# Side-chain replacements in a minibinder against an Xre/MbcA/ParS-like antitoxin domain

A histidine at the very end of the target chain marked this site, which otherwise lay mostly on helices. The target was an antitoxin Xre/MbcA/ParS-like toxin-binding domain-containing protein from Gammaproteobacteria, and the binder was a helical miniprotein of 71 residues. All structures and outcomes here were predicted computationally, and none was tested by experiment.

Target sequence: MSDNQAWANYAGLFLDEFDDTKENRELIDYVGDKEIAAVIKYHFRATYKNWLTSKVDALDGKTPSECLKSERGRSQLKEILMRMH

Starting binder: HLSKEEREEIKKEIEKLIEIFKKPQNILKDFVKDSGGKLSQNPLLYQIYKFIFSSIQKIINFLEDIYEALN

Predicted starting complex, target first:
């Protein structure tokens, strides 16, 4: 409950700047979640495609694309996204 | 035309400005993340925080665009 509330509060910060462009719609379709797409685009901007396919130590060596395939992986992804500065 | 030396000096100043604006933005991210249900019970306050965050982000985006243009 509080983790879902923390994500909702956090992700909401980035939605206003997440414009309705073809590229952003494709990212939403790929990720399956507008909030995750917006937060990824905020952190990585032009480099997000590389990040999605790169192994990330904080994800136990998985790629973000691999994490998107399960609810546990999505929770891990949200957690690391919220901790980035 | 700016010289390479002049461009690098301006880029250093832009880096400092970006860091100045990131600090309050990072504080706000942590505050909002940790606020739990208090924000859902006070939607006006949440809209104020979102507006402040977005306004700072627009400034940072502008600075980053100038930085890249000086490469």
């Amino acid at each position: 409950m509080s983790d879902n509330q923390a994500w909702a509060n956090y992700a909401g910060l980035f939605l206003d700047e997440f414009d309705d462009t073809k590229e952003n719609r494709e990212l939403i379709d790929y990720v399956g979640d507008k909030e995750i797409a917006a937060v990824i685009k905020y952190h990585f901007r032009a480099t997000y495609k590389n990040w999605l396919t790169s192994k990330v130590d904080a994800l136990d060596g998985k790629t973000p694309s691999e994490c998107l395939k399960s609810e546990r992986g999505r929770s891990q992804l949200k957690e690391i996204l919220m901790r980035m500065h | 035309h700016l010289s390479k030396e002049e461009r690098e000096e301006i880029k250093k100043e832009i880096e400092k400005l970006i860091e100045i604006f990131k600090k309050p933005q990072n504080i706000l991210k942590d505050f909002v993340k940790d606020s739990g249900g208090k924000l859902s019970q006070n939607p006006l306050l949440y809209q104020i925080y979102k507006f402040i965050f977005s306004s700072i982000q627009k400034i940072i985006n502008f600075l980053e665009d100038i930085y890249e243009a000086l490469n």

The binder's first helix met target A6, N9, Y10, L13, Y42, M82 and H85, while its third met target N9, L13, F14, E17, Y42 and R45. Each variant carried one binder replacement and was compared with the working design, the best sequence up to that point.

## F53D

Predicted affinity following F53D turned out lower. The phenylalanine, on the binder's third helix, had rested against target L13, F14 and Y42. With aspartate, the binder could not be placed reliably, probably because a short, charged side chain suited this hydrophobic patch poorly.

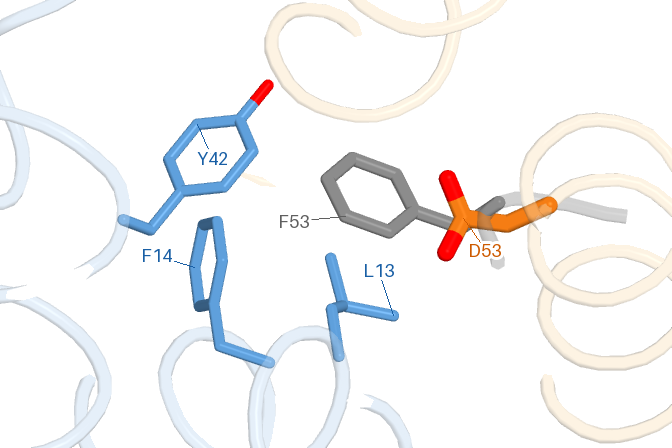
F53D, with the old side chain in gray, the new one in orange, and target L13, F14 and Y42 in blue. These views use one predicted model apiece and draw its polar contacts as dashes; a bond that most other predictions lack is treated as absent in the text.

## K29Y

Modelled binding by the K29Y variant trailed far behind that of the working design. This first-helix lysine had lain against target Y10 and hydrogen-bonded to target Y42. Tyrosine left the binding mode uncertain, perhaps because a rigid ring could not follow the path of lysine's flexible chain.

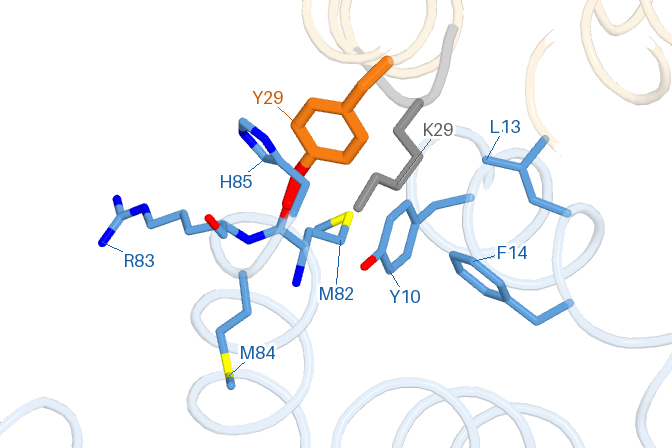
K29Y among target residues including Y10, L13, F14, M82 and H85.

## F53R

The binder was changed by F53R, and a large predicted impairment followed. No dependable complex emerged once the ring facing target L13, F14 and Y42 was gone. Arginine has a long aliphatic stem, but its charged tip was presumably costly to bury there.

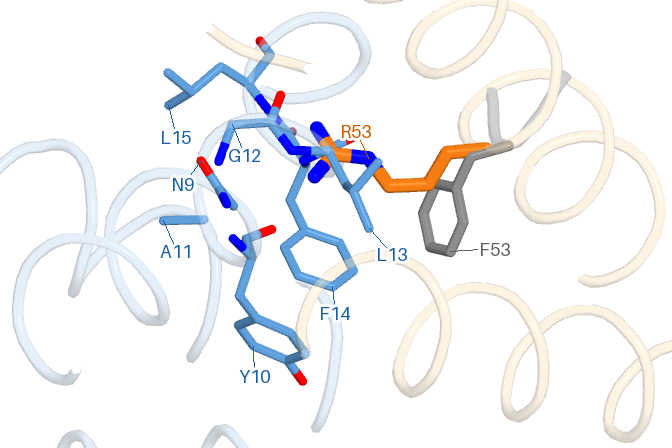
F53R laid onto the earlier design's pose, beside target N9 through L15.

## Y46A

Variant Y46A came out at about parity in predicted affinity and was not kept. The third-helix tyrosine had hydrogen-bonded to the backbone of target N9, whereas alanine made no lasting contact. New packing of binder K29 against target Y42, and binder K50 against target G12, may have compensated.

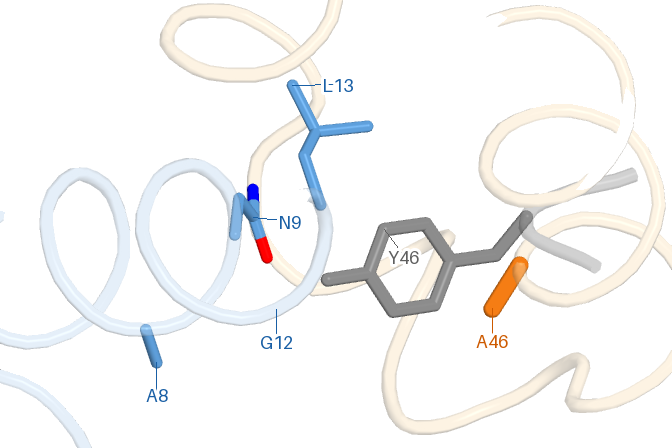
Y46A with target A8, N9, G12 and L13.

## S54L

S54L was predicted to benefit binding and entered the working design. The third-helix serine had hydrogen-bonded to target E17, and leucine instead leaned on target D16. A turn away, binder K50 gained a salt bridge to target D16, a hydrogen bond to the backbone of target G12 and packing against target L13. Binder G36 and L39 lost their contacts with target N9. The larger side chain may have settled the helix in a position that favored K50.

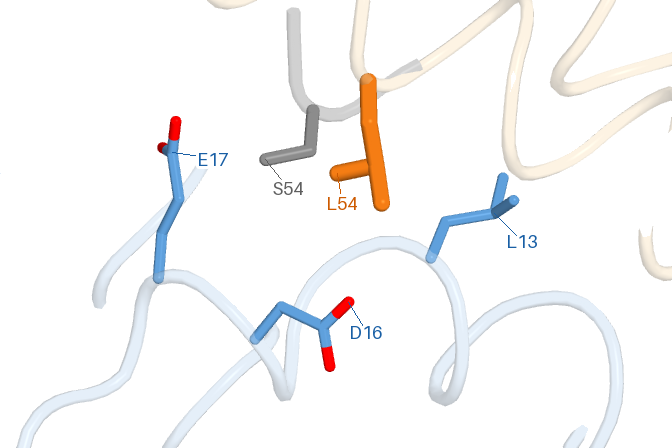
S54L with target L13, D16 and E17.

## F53K with S54L

Computationally, the binder carrying F53K bound far less favorably than the working design. Its position became uncertain without the phenylalanine against target L13, F14 and Y42. As with aspartate and arginine, the likely cause was a charge replacing a nonpolar ring.

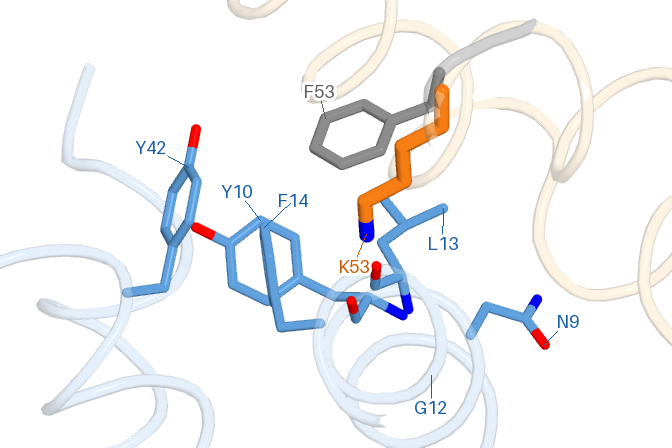
F53K laid onto the earlier design's pose, with target residues including L13, F14 and Y42.

## G37Q

Predicted affinity following G37Q turned out higher, and the working design became S54L/G37Q. The glycine, in the binder's second helix, had made no lasting target contact, and glutamine only grazed target Q5. Binder G36 regained its backbone hydrogen bond to target N9, while binder K29 and K33 gained packing against target L13 and A6, respectively. Binder K33 lost its hydrogen bond to the backbone of target M82, and binder Y46 its packing against target N9. The benefit may have been indirect, since glutamine favors a helix more than glycine does.

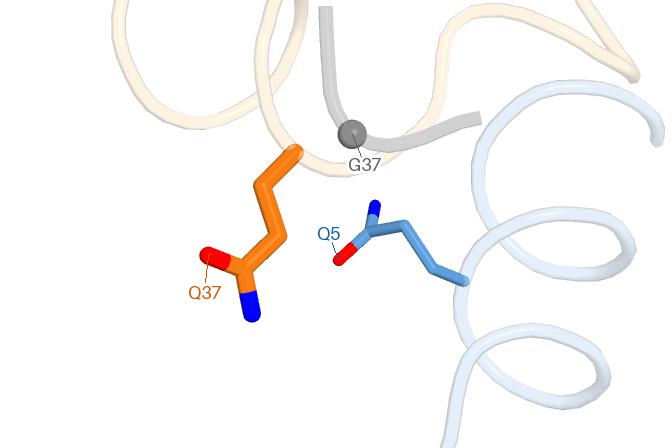
G37Q with target Q5.

## N61Q

Modelled binding by the N61Q variant resembled that of the working design, so asparagine stayed. By then this third-helix residue only brushed target E17 and R45, and glutamine brushed R45 alone. Binder L54 lost its packing against target D16. A conservative replacement at so loose a contact apparently mattered little.

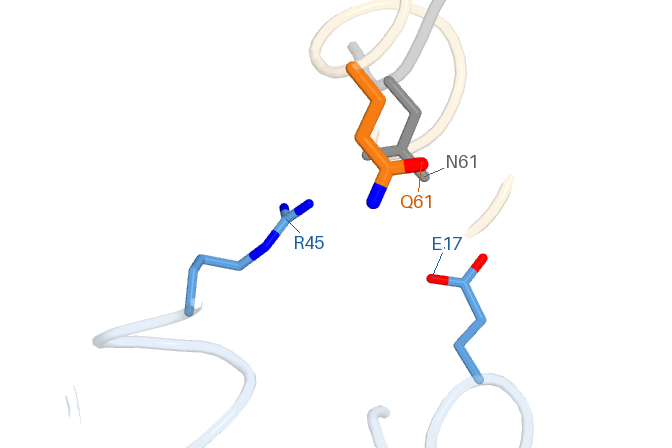
N61Q with target E17 and R45.

## K33F

The K33F replacement was followed by a severe impairment of predicted binding. This first-helix lysine had stretched across target A6, Y10 and M82, and phenylalanine yielded no trustworthy arrangement. Although those neighbors were largely nonpolar, the space seemed to call for a slender chain with a polar end.

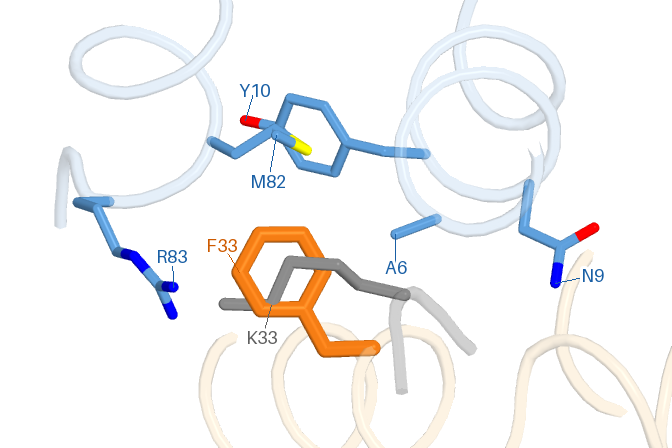
K33F with target A6, N9, Y10, M82 and R83.

## K50H

Variant K50H brought a large loss in predicted affinity. The third-helix lysine had formed a salt bridge with target D16 and a hydrogen bond to the backbone of target G12. Histidine, shorter and mostly neutral, lay against target L13 instead. Losing the polar links was the likeliest cause, although binder K33 and L54 also lost packing against target A6 and E17, respectively.

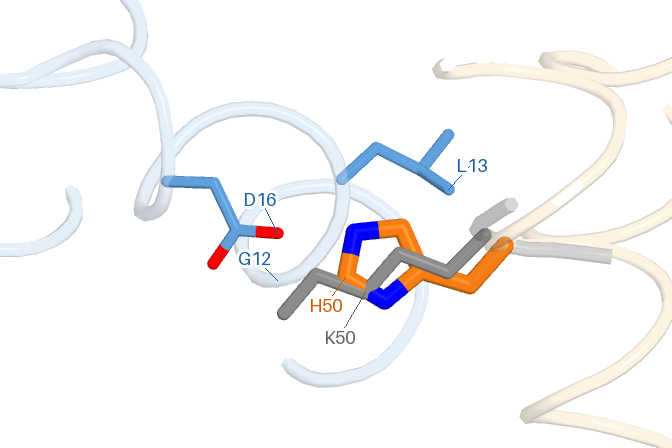
K50H with target G12, L13 and D16.

## N26H

Relative to the working design, N26H was expected to be strongly detrimental to binding. Both side chains at this first-helix position sat against target H85, so the direct contact did not explain the result. Elsewhere, binder K29 lost packing against target L13, and binder K33 traded packing against target A6 for a hydrogen bond to the backbone of target M82.

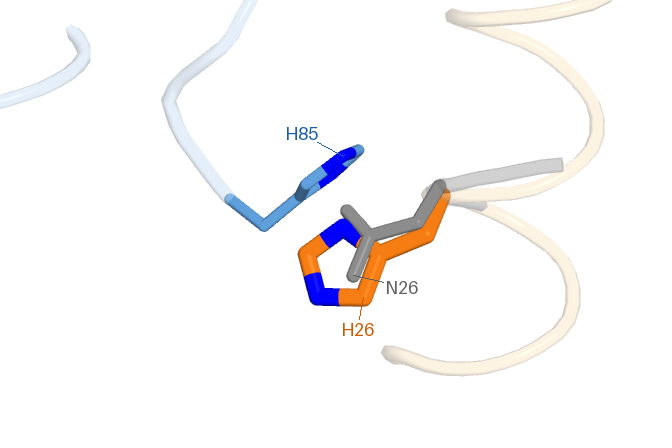
N26H with target H85.

## V32L

In the calculations, the binder carrying V32L bound much less favorably than the working design. The first-helix valine had nestled against target N9 and L13, with its backbone hydrogen-bonded to N9. Leucine gave no convincing placement, suggesting a space too snug for a longer, differently branched side chain.

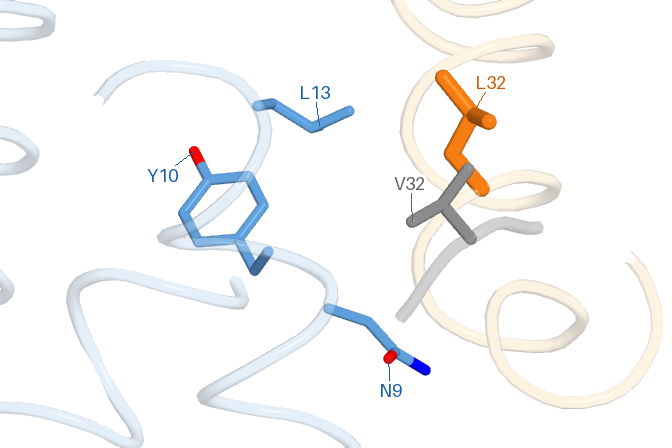
V32L with target N9, Y10 and L13.

## L54D

Computed affinity following L54D turned out lower. The third-helix leucine had covered target D16 and E17, whereas aspartate put a negative charge near D16. Repulsion and lost packing probably both contributed, and binder K33 also lost its packing against target A6.

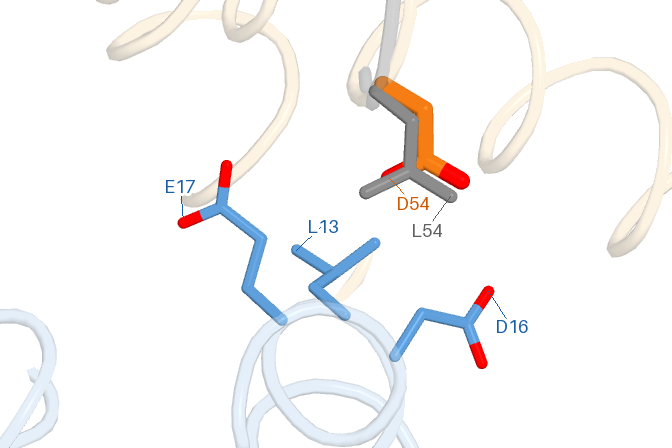
L54D with target L13, D16 and E17.

## E19D

Predicted binding by the E19D variant was similar to that of the working design, which stayed unchanged. Neither acidic side chain at this first-helix position kept contact with the target, consistent with the lack of effect.

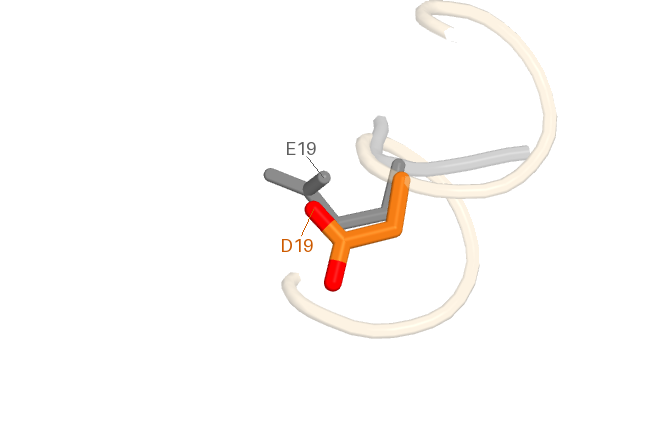
E19D, with no target residue near enough to be drawn.

## F53K with S54L/G37Q

The binder was changed by F53K again, now with G37Q present, and a large predicted impairment followed. Once more, no reliable complex formed without the ring against target L13, F14 and Y42. The glutamine evidently did not make up for its loss.

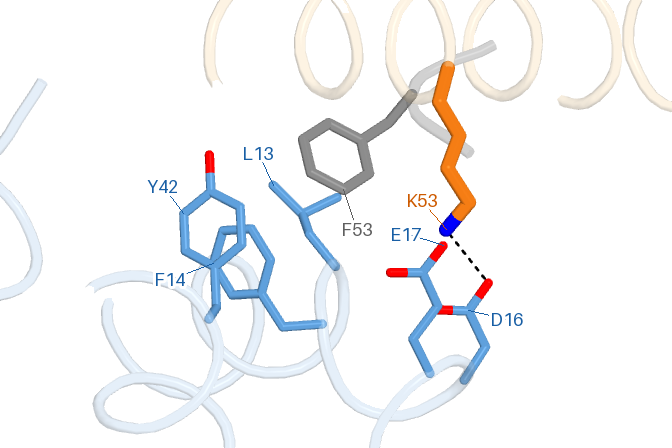
F53K with target L13, F14, D16, E17 and Y42.

## D30E

Variant D30E gave a loss in predicted affinity. The first-helix aspartate had lightly touched target H85, and glutamate skimmed both target M82 and H85. These faint contacts explained little. Binder K29 and K33 shifted as they had with N26H, so the longer side chain may have disturbed the seating of the helix.

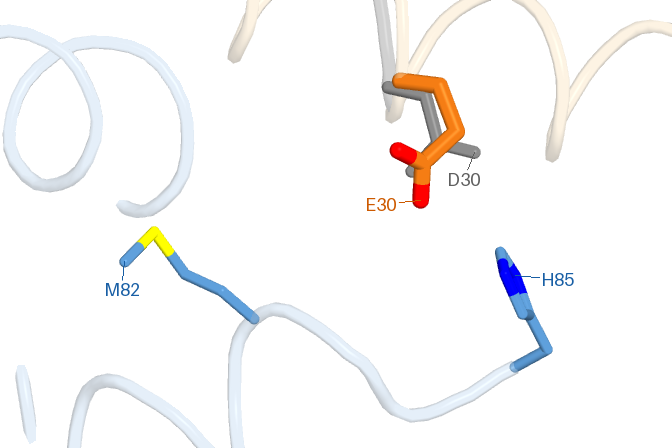
D30E with target M82 and H85.

## K33R

K33R was predicted to be beneficial for binding and was carried forward. Arginine kept the first-helix lysine's packing against target A6, Y10 and M82 and added a hydrogen bond to the M82 backbone. Binder K29 exchanged packing against target L13 for target Y42. Unlike phenylalanine, arginine offered a flexible stem ending in hydrogen-bond donors, which apparently outweighed the nearby positive charge of target R83.

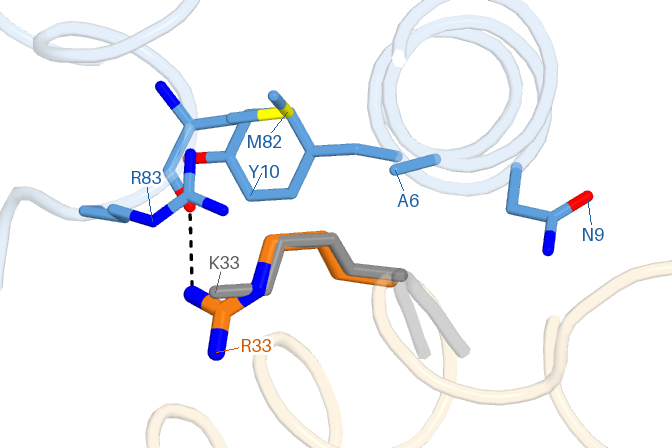
K33R with target A6, N9, Y10, M82 and R83.

## S54L/G37Q/K33R

The best design overall carried S54L/G37Q/K33R. Its predicted binding was far better than that of the start, and its interface was modelled with confidence.

Final binder: HLSKEEREEIKKEIEKLIEIFKKPQNILKDFVRDSGQKLSQNPLLYQIYKFIFLSIQKIINFLEDIYEALN

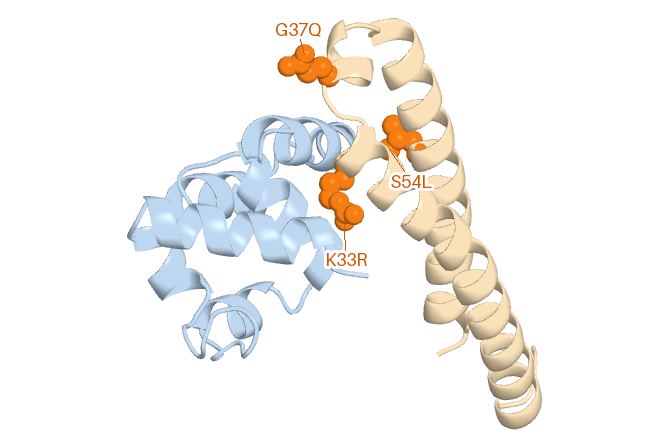
The whole final complex, with the target in pale blue, the binder in pale orange and the side chains that differ from the start as orange spheres.

On the binder's third helix, the predictions favored an aromatic F53 against target L13, F14 and Y42, and a long, positive K50 reaching target D16 and the G12 backbone. At binder position 54, beside target D16 and E17, leucine did better than serine or aspartate.

On the first helix, they favored a flexible K29 against target Y10, F14 and Y42, a compact V32 against target N9 and L13, and R33 donating a hydrogen bond to the backbone of target M82. The short polar binder residues N26 and D30 were preferred beside target H85, to which D30 hydrogen-bonded in the final model. Glutamine was preferred to glycine at binder position 37. Binder positions 19, 46 and 61 tolerated the replacements tried, while the salt bridge from binder E64 to target R45 went untested.

The predictions argued against a charge at binder position 53, an acid at 54, histidine at 50, aromatic rings at 29 or 33, and even the modest enlargements tried at 26, 30 and 32.